# Mutations in a minibinder against B1L550

The binder covered one face of a helix, a nearby strand and several loops of its target, the protein with UniProt accession B1L550. All structures and changes in binding described here were computed, not measured.

Target sequence: MRLPEELLERARDIHSEAPSHRIKLDRVGSFGLKVPVEFKGFLLLAEADVWVSLPEGRRGVDLSRQVEAIYELSNPPKDPFSLCREAAISLLEKLNYADSSGVSIRFDAPLQDGESLKYYGVEISSIASDEIINKIRVEILGMTACPCTAELIRAYKSSEIAATHTQRSLGILEVSTKAEHPDPDKLASIIERAMSSPLRTYTKRPDEGGLVIRSLSNARLAEDVVREMIHLFLEEFGHLPEDTHILAAVRSMESVHMHDIYAERSFSLDEIRKEISSH

Starting binder, 98 residues: SEEEAERLADEFRELAERLGYDEIEVTREGNRFTVEAERNGVRVRITVTRDGEEIRVTVEIEKDGKRIRFEYRFTSPEELEKALKEIERIIRLFLEEE

On the binder's strand 5, I68 and F70 lay against target I132, while R69 paired its backbone with target D130 and I132. On its helix 2, I90, L93 and F94 covered target I89, S90 and E93, beside a cluster of salt bridges. Each mutant of the binder was built on the running best and compared with it.

## I68E/R73I

The I68E/R73I mutant was predicted to associate with the target far less readily than the starting design. Binder I68 had rested on target I89 and I132, and R73 had hydrogen-bonded to the backbone of target H239. No reliable pose emerged. Burying a charge in a hydrophobic patch was a plausible cause, though neither mutation was tested alone.

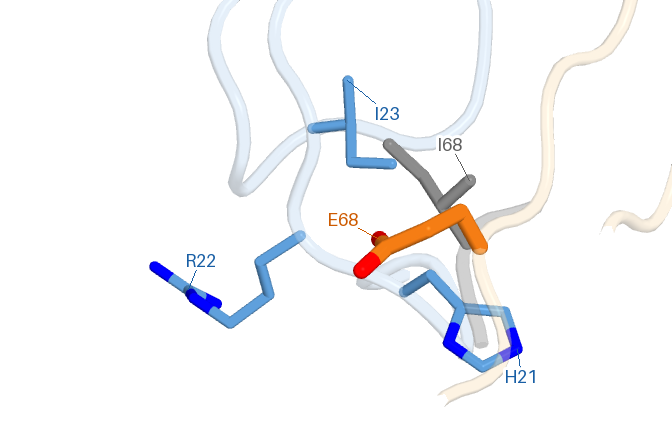
I68E near target H21, R22 and I23, with the old binder superimposed on the new pose (old side chain gray, new orange, target blue). Dashes in these pictures mark polar contacts in a single prediction; the text counts only contacts that most of the models share.

## E79Y/A83I

With E79Y/A83I, predicted binding went up, and this became the running best. Neither helix 2 position had held a steady contact; afterwards Y79 only grazed target D183, and I83 still had none. Binder I68 lost its packing on target I132, and R73 its bond to target H239, so the contacts did not explain the gain.

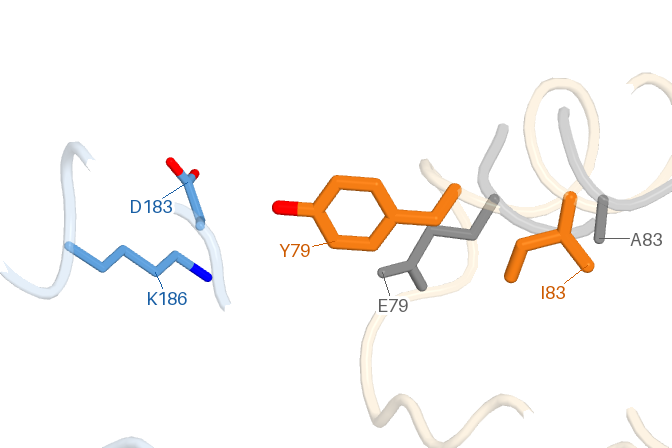
E79Y/A83I with target D183 and K186.

## Y72H/R73H

Y72H/R73H was dropped, as it was predicted to bind far worse. On strand 5, Y72 had leaned on target E180, while R73 had touched target A179 and P241 and made a backbone hydrogen bond to E180. The mutant could not be placed with confidence. Perhaps two histidines supported this end of the strand poorly.

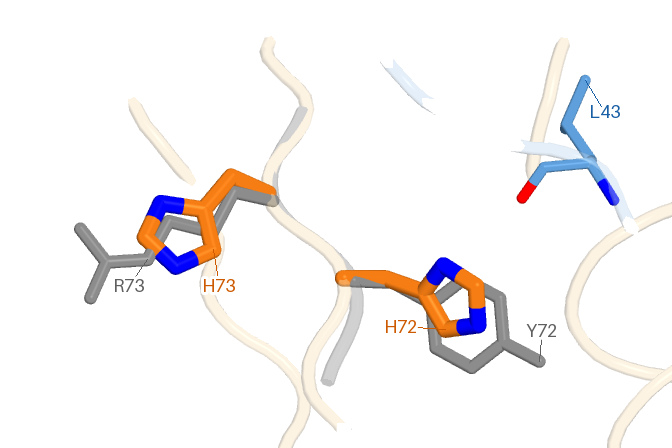
Y72H/R73H near target L43, with the old binder superimposed on the new pose.

## V44I/Y79K

Carrying V44I/Y79K, the binder formed a stronger predicted interaction, and both mutations were kept. Position 44, on strand 3, had no steady contact either way, and position 79 went from brushing target D183 to brushing target E180. Lysine may have suited these acidic neighbors, or isoleucine may have improved the binder's own packing.

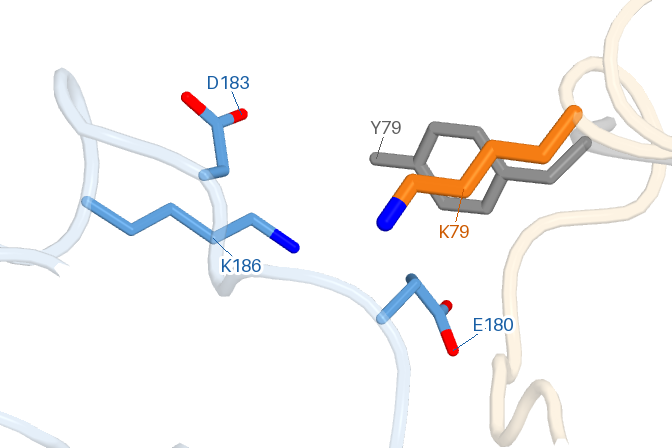
Y79K with target E180, D183 and K186.

## E2P/I44V

Relative to the running best, E2P/I44V made a poorer binder in the prediction and was discarded. Neither position engaged the target before or after. Binder E98 gained a salt bridge to target K94, which left the decline unexplained by contacts.

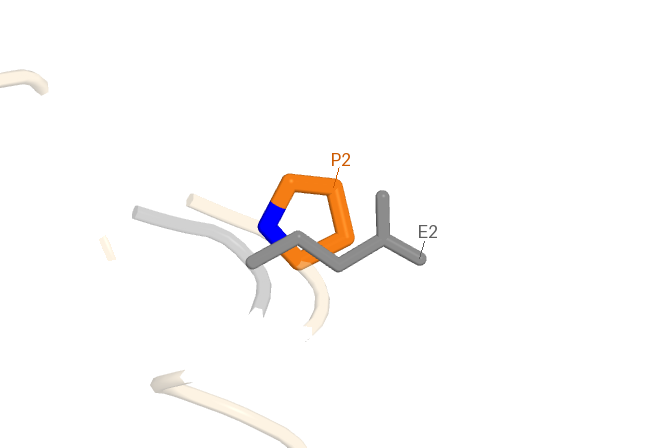
E2P, with no target residue close enough to draw.

## F12L/V57I

The F12L/V57I mutant kept about the same predicted affinity and was not adopted. These helix 1 and strand 4 positions stayed off the target. Backbone pairing shifted elsewhere, as binder R69 regained a bond to target I132 and binder E71 lost one to target E180.

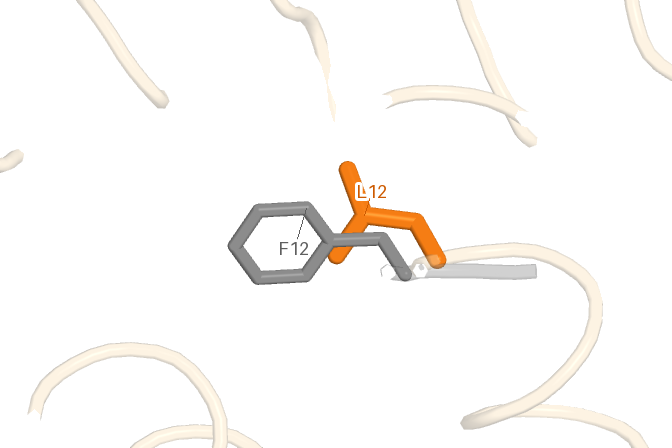
F12L, with no target residue in range.

## A5L/I44V

A5L/I44V was modelled to associate about as readily as the running best, which stayed in place. Neither position contacted the target in either form. I44V came without a net loss here, hinting that proline had caused the earlier decline, unless A5L compensated.

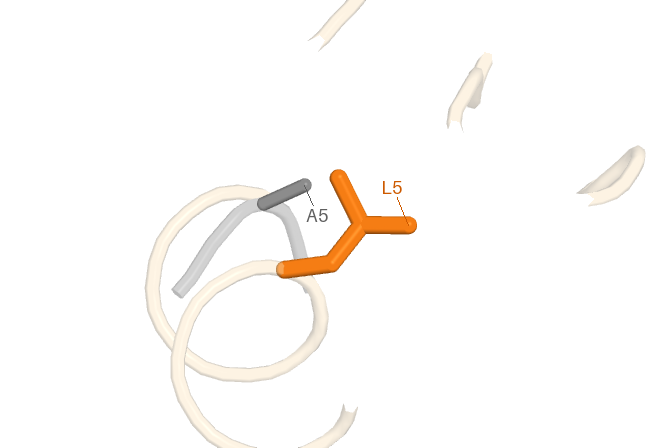
A5L, with no target residue near enough to show.

## A5L/K66R

With A5L/K66R, computed binding rose slightly, and the pair was carried forward. On strand 5, K66 had hydrogen-bonded to the backbone of target N96. Arginine reached the backbones of target L92, N96 and A98 and also lay against L92. Its guanidinium group can bridge several carbonyls, which offered a likely explanation, although the noncontacting L5 could have contributed.

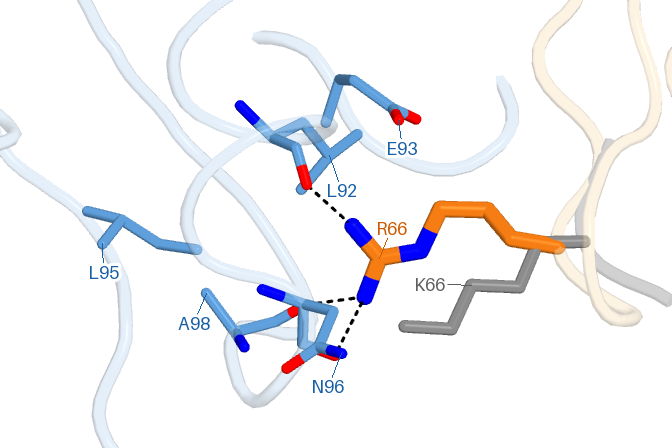
K66R with target L92, E93, L95, N96 and A98.

## E71L/R73V/R92E

E71L/R73V/R92E brought no clear gain or loss in predicted binding and was set aside. On strand 5, L71 added packing against target K178 and A179. V73 gave up arginine's contact with target P241 and rested on H239 instead of hydrogen-bonding to it. Both retained backbone bonds to target E180, while binder position 92 stayed clear of the interface.

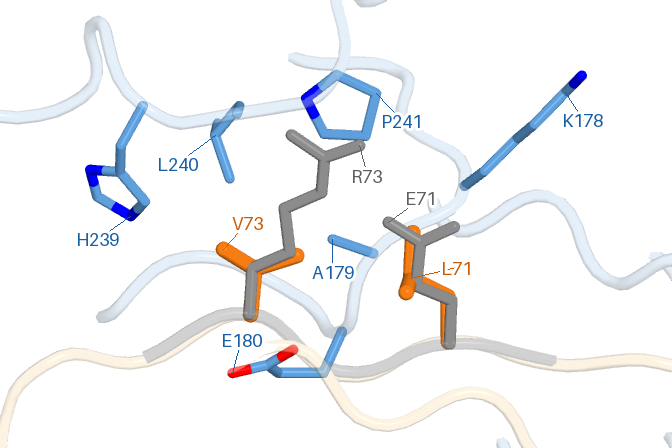
E71L/R73V with target K178 to E180 and H239 to P241.

## E71L/R73V

Carrying only E71L/R73V, the binder roughly matched the predicted interaction of the running best and did not replace it. Both residues made the same contacts as in the preceding mutant, so R92E appeared to matter little. New nonpolar packing may have offset the lost arginine contacts.

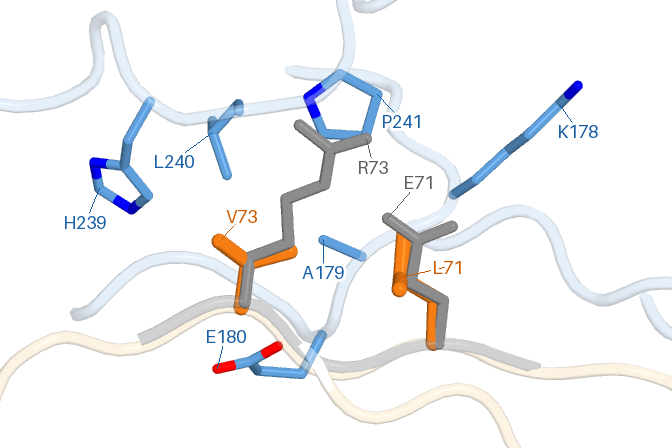
E71L/R73V beside target K178, A179, E180 and H239.

## F70L/E71V/R73W

F70L/E71V/R73W made a poorer predicted binder than the running best and was rejected. L70 still touched target I89 and I132, V71 picked up target A179, and W73 lay on target H239 but lost A179 and P241. Binder I68 also slipped off target I132. A smaller residue at 70 or a bulky one at 73 may have unsettled the strand, but their effects were not separated.

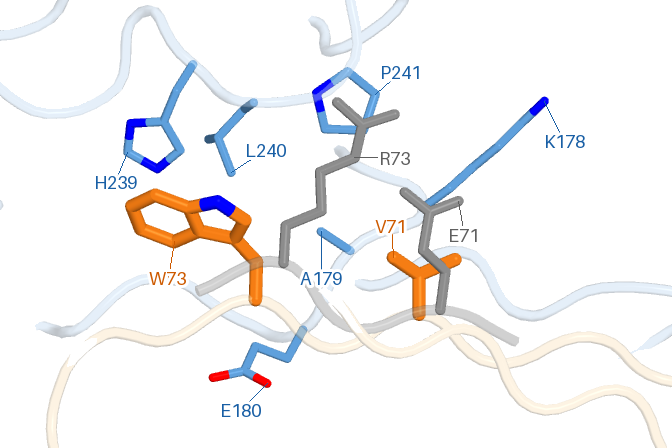
E71V/R73W with target K178 to E180 and H239 to P241.

## E71L/R73V/F94W

The E71L/R73V/F94W mutant lost predicted affinity and was not kept. Since E71L/R73V alone had been neutral, the loss pointed to F94W on helix 2. Tryptophan met target I89 and E93 just as phenylalanine had, so its larger ring may simply have fitted the same space less well.

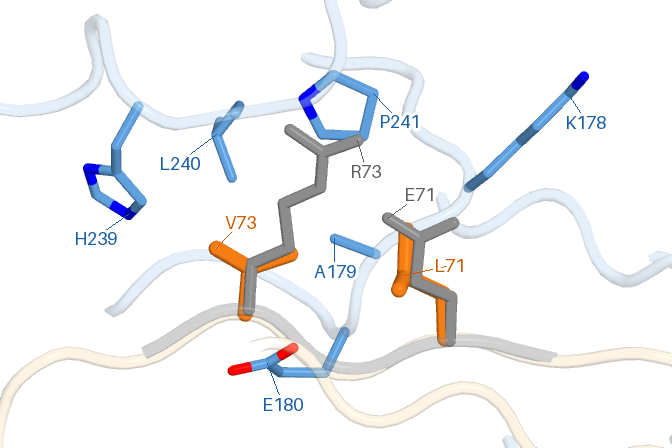
E71L/R73V in this mutant, with target K178, A179, E180 and H239.

## E71L/R73V/L93M

E71L/R73V/L93M was predicted to associate slightly more readily and became the running best. Binder L93 had touched only target S90, whereas M93 also reached target L73 and E86. With the strand pair neutral by itself, the small gain was attributable to L93M, probably through methionine's longer, flexible side chain.

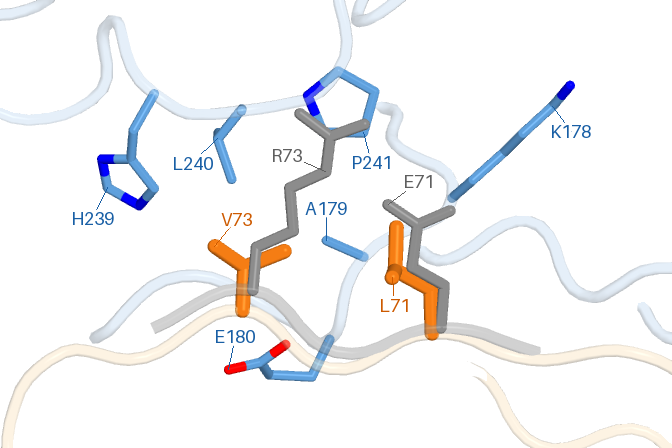
E71L/R73V alongside target K178 to E180 and H239 to P241.

## I83Y/R92K/F94W

With I83Y/R92K/F94W, predicted binding fell sharply, and the mutant was discarded. Of these helix 2 residues, only F94 had contacted the target, at I89 and E93. No dependable pose remained to interpret. F94W had already looked unfavorable, and a bulky tyrosine at 83 may have added strain.

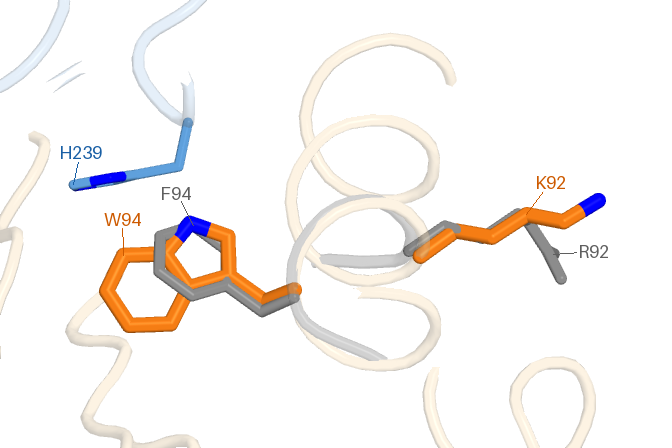
R92K/F94W near target H239, with the old binder superimposed on the new pose.

## E6R/E11K/M93L

E6R/E11K/M93L gave neither a clear gain nor a loss in the prediction and was not adopted. The helix 1 charge reversals lay off the interface. Restoring leucine removed the contacts with target L73 and E86, suggesting that they were worth little or that the other mutations compensated.

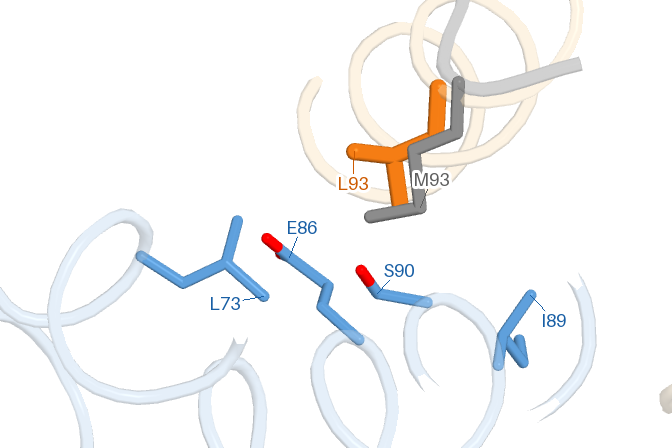
M93L with target L73, E86, I89 and S90.

## K85E/M93L

Carrying K85E/M93L, the binder formed a modelled interaction about equal to that of the running best, which was retained. Position 85 on helix 2 made no steady contact with either charge, and L93 again reached only target S90.

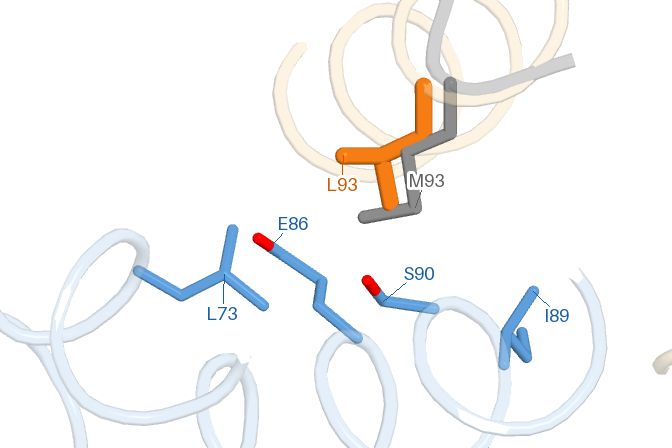
M93L beside target L73, E86, I89 and S90.

## T75D/M93L

Relative to the running best, T75D/M93L made a roughly equivalent predicted binder and was left aside. Loop position 75 stayed off the target, and leucine again gave up target L73 and E86. Any advantage of methionine therefore seemed marginal.

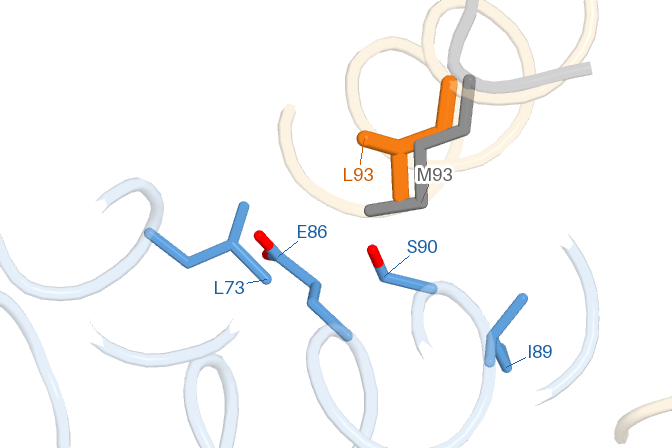
M93L facing target L73, E86, I89 and S90.

## The final design and what the predictions favored

The best design came from the E71L/R73V/L93M mutant and differed from the start by A5L/V44I/K66R/E71L/R73V/E79K/A83I/L93M. It was predicted to bind far better than the starting binder, with moderate confidence in its interface.

Final binder: SEEELERLADEFRELAERLGYDEIEVTREGNRFTVEAERNGVRIRITVTRDGEEIRVTVEIEKDGRRIRFLYVFTSPEKLEKILKEIERIIRMFLEEE

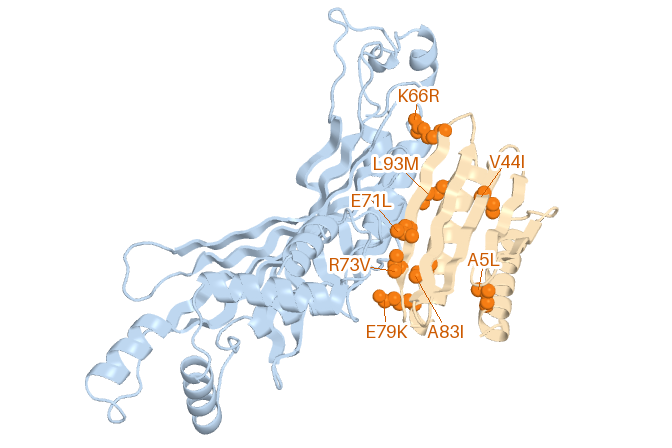
The final complex, with the target pale blue, the binder pale orange and side chains that differ from the start as orange spheres.

The predictions favored hydrophobic cover over target I89 and I132, supplied by binder I68, F70, I90 and F94. Around it sat backbone bonds from binder 69 and 71 to target D130 and E180, and salt bridges from binder K63, E86 and R89 to target E93, R85 and E86, respectively. Arginine at 66 and methionine at 93 appeared to help slightly by reaching further, while leucine at 71 and valine at 73 were tolerated.

The clearer predicted gains came with paired mutations that left I44, K79 and I83 in the binder, although these hardly met the target, if at all. The predictions disfavored tryptophan at 94 and, less certainly because they came in combinations, a charge at 68, histidines at 72 and 73, leucine at 70 with tryptophan at 73, tyrosine at 83 and proline at 2.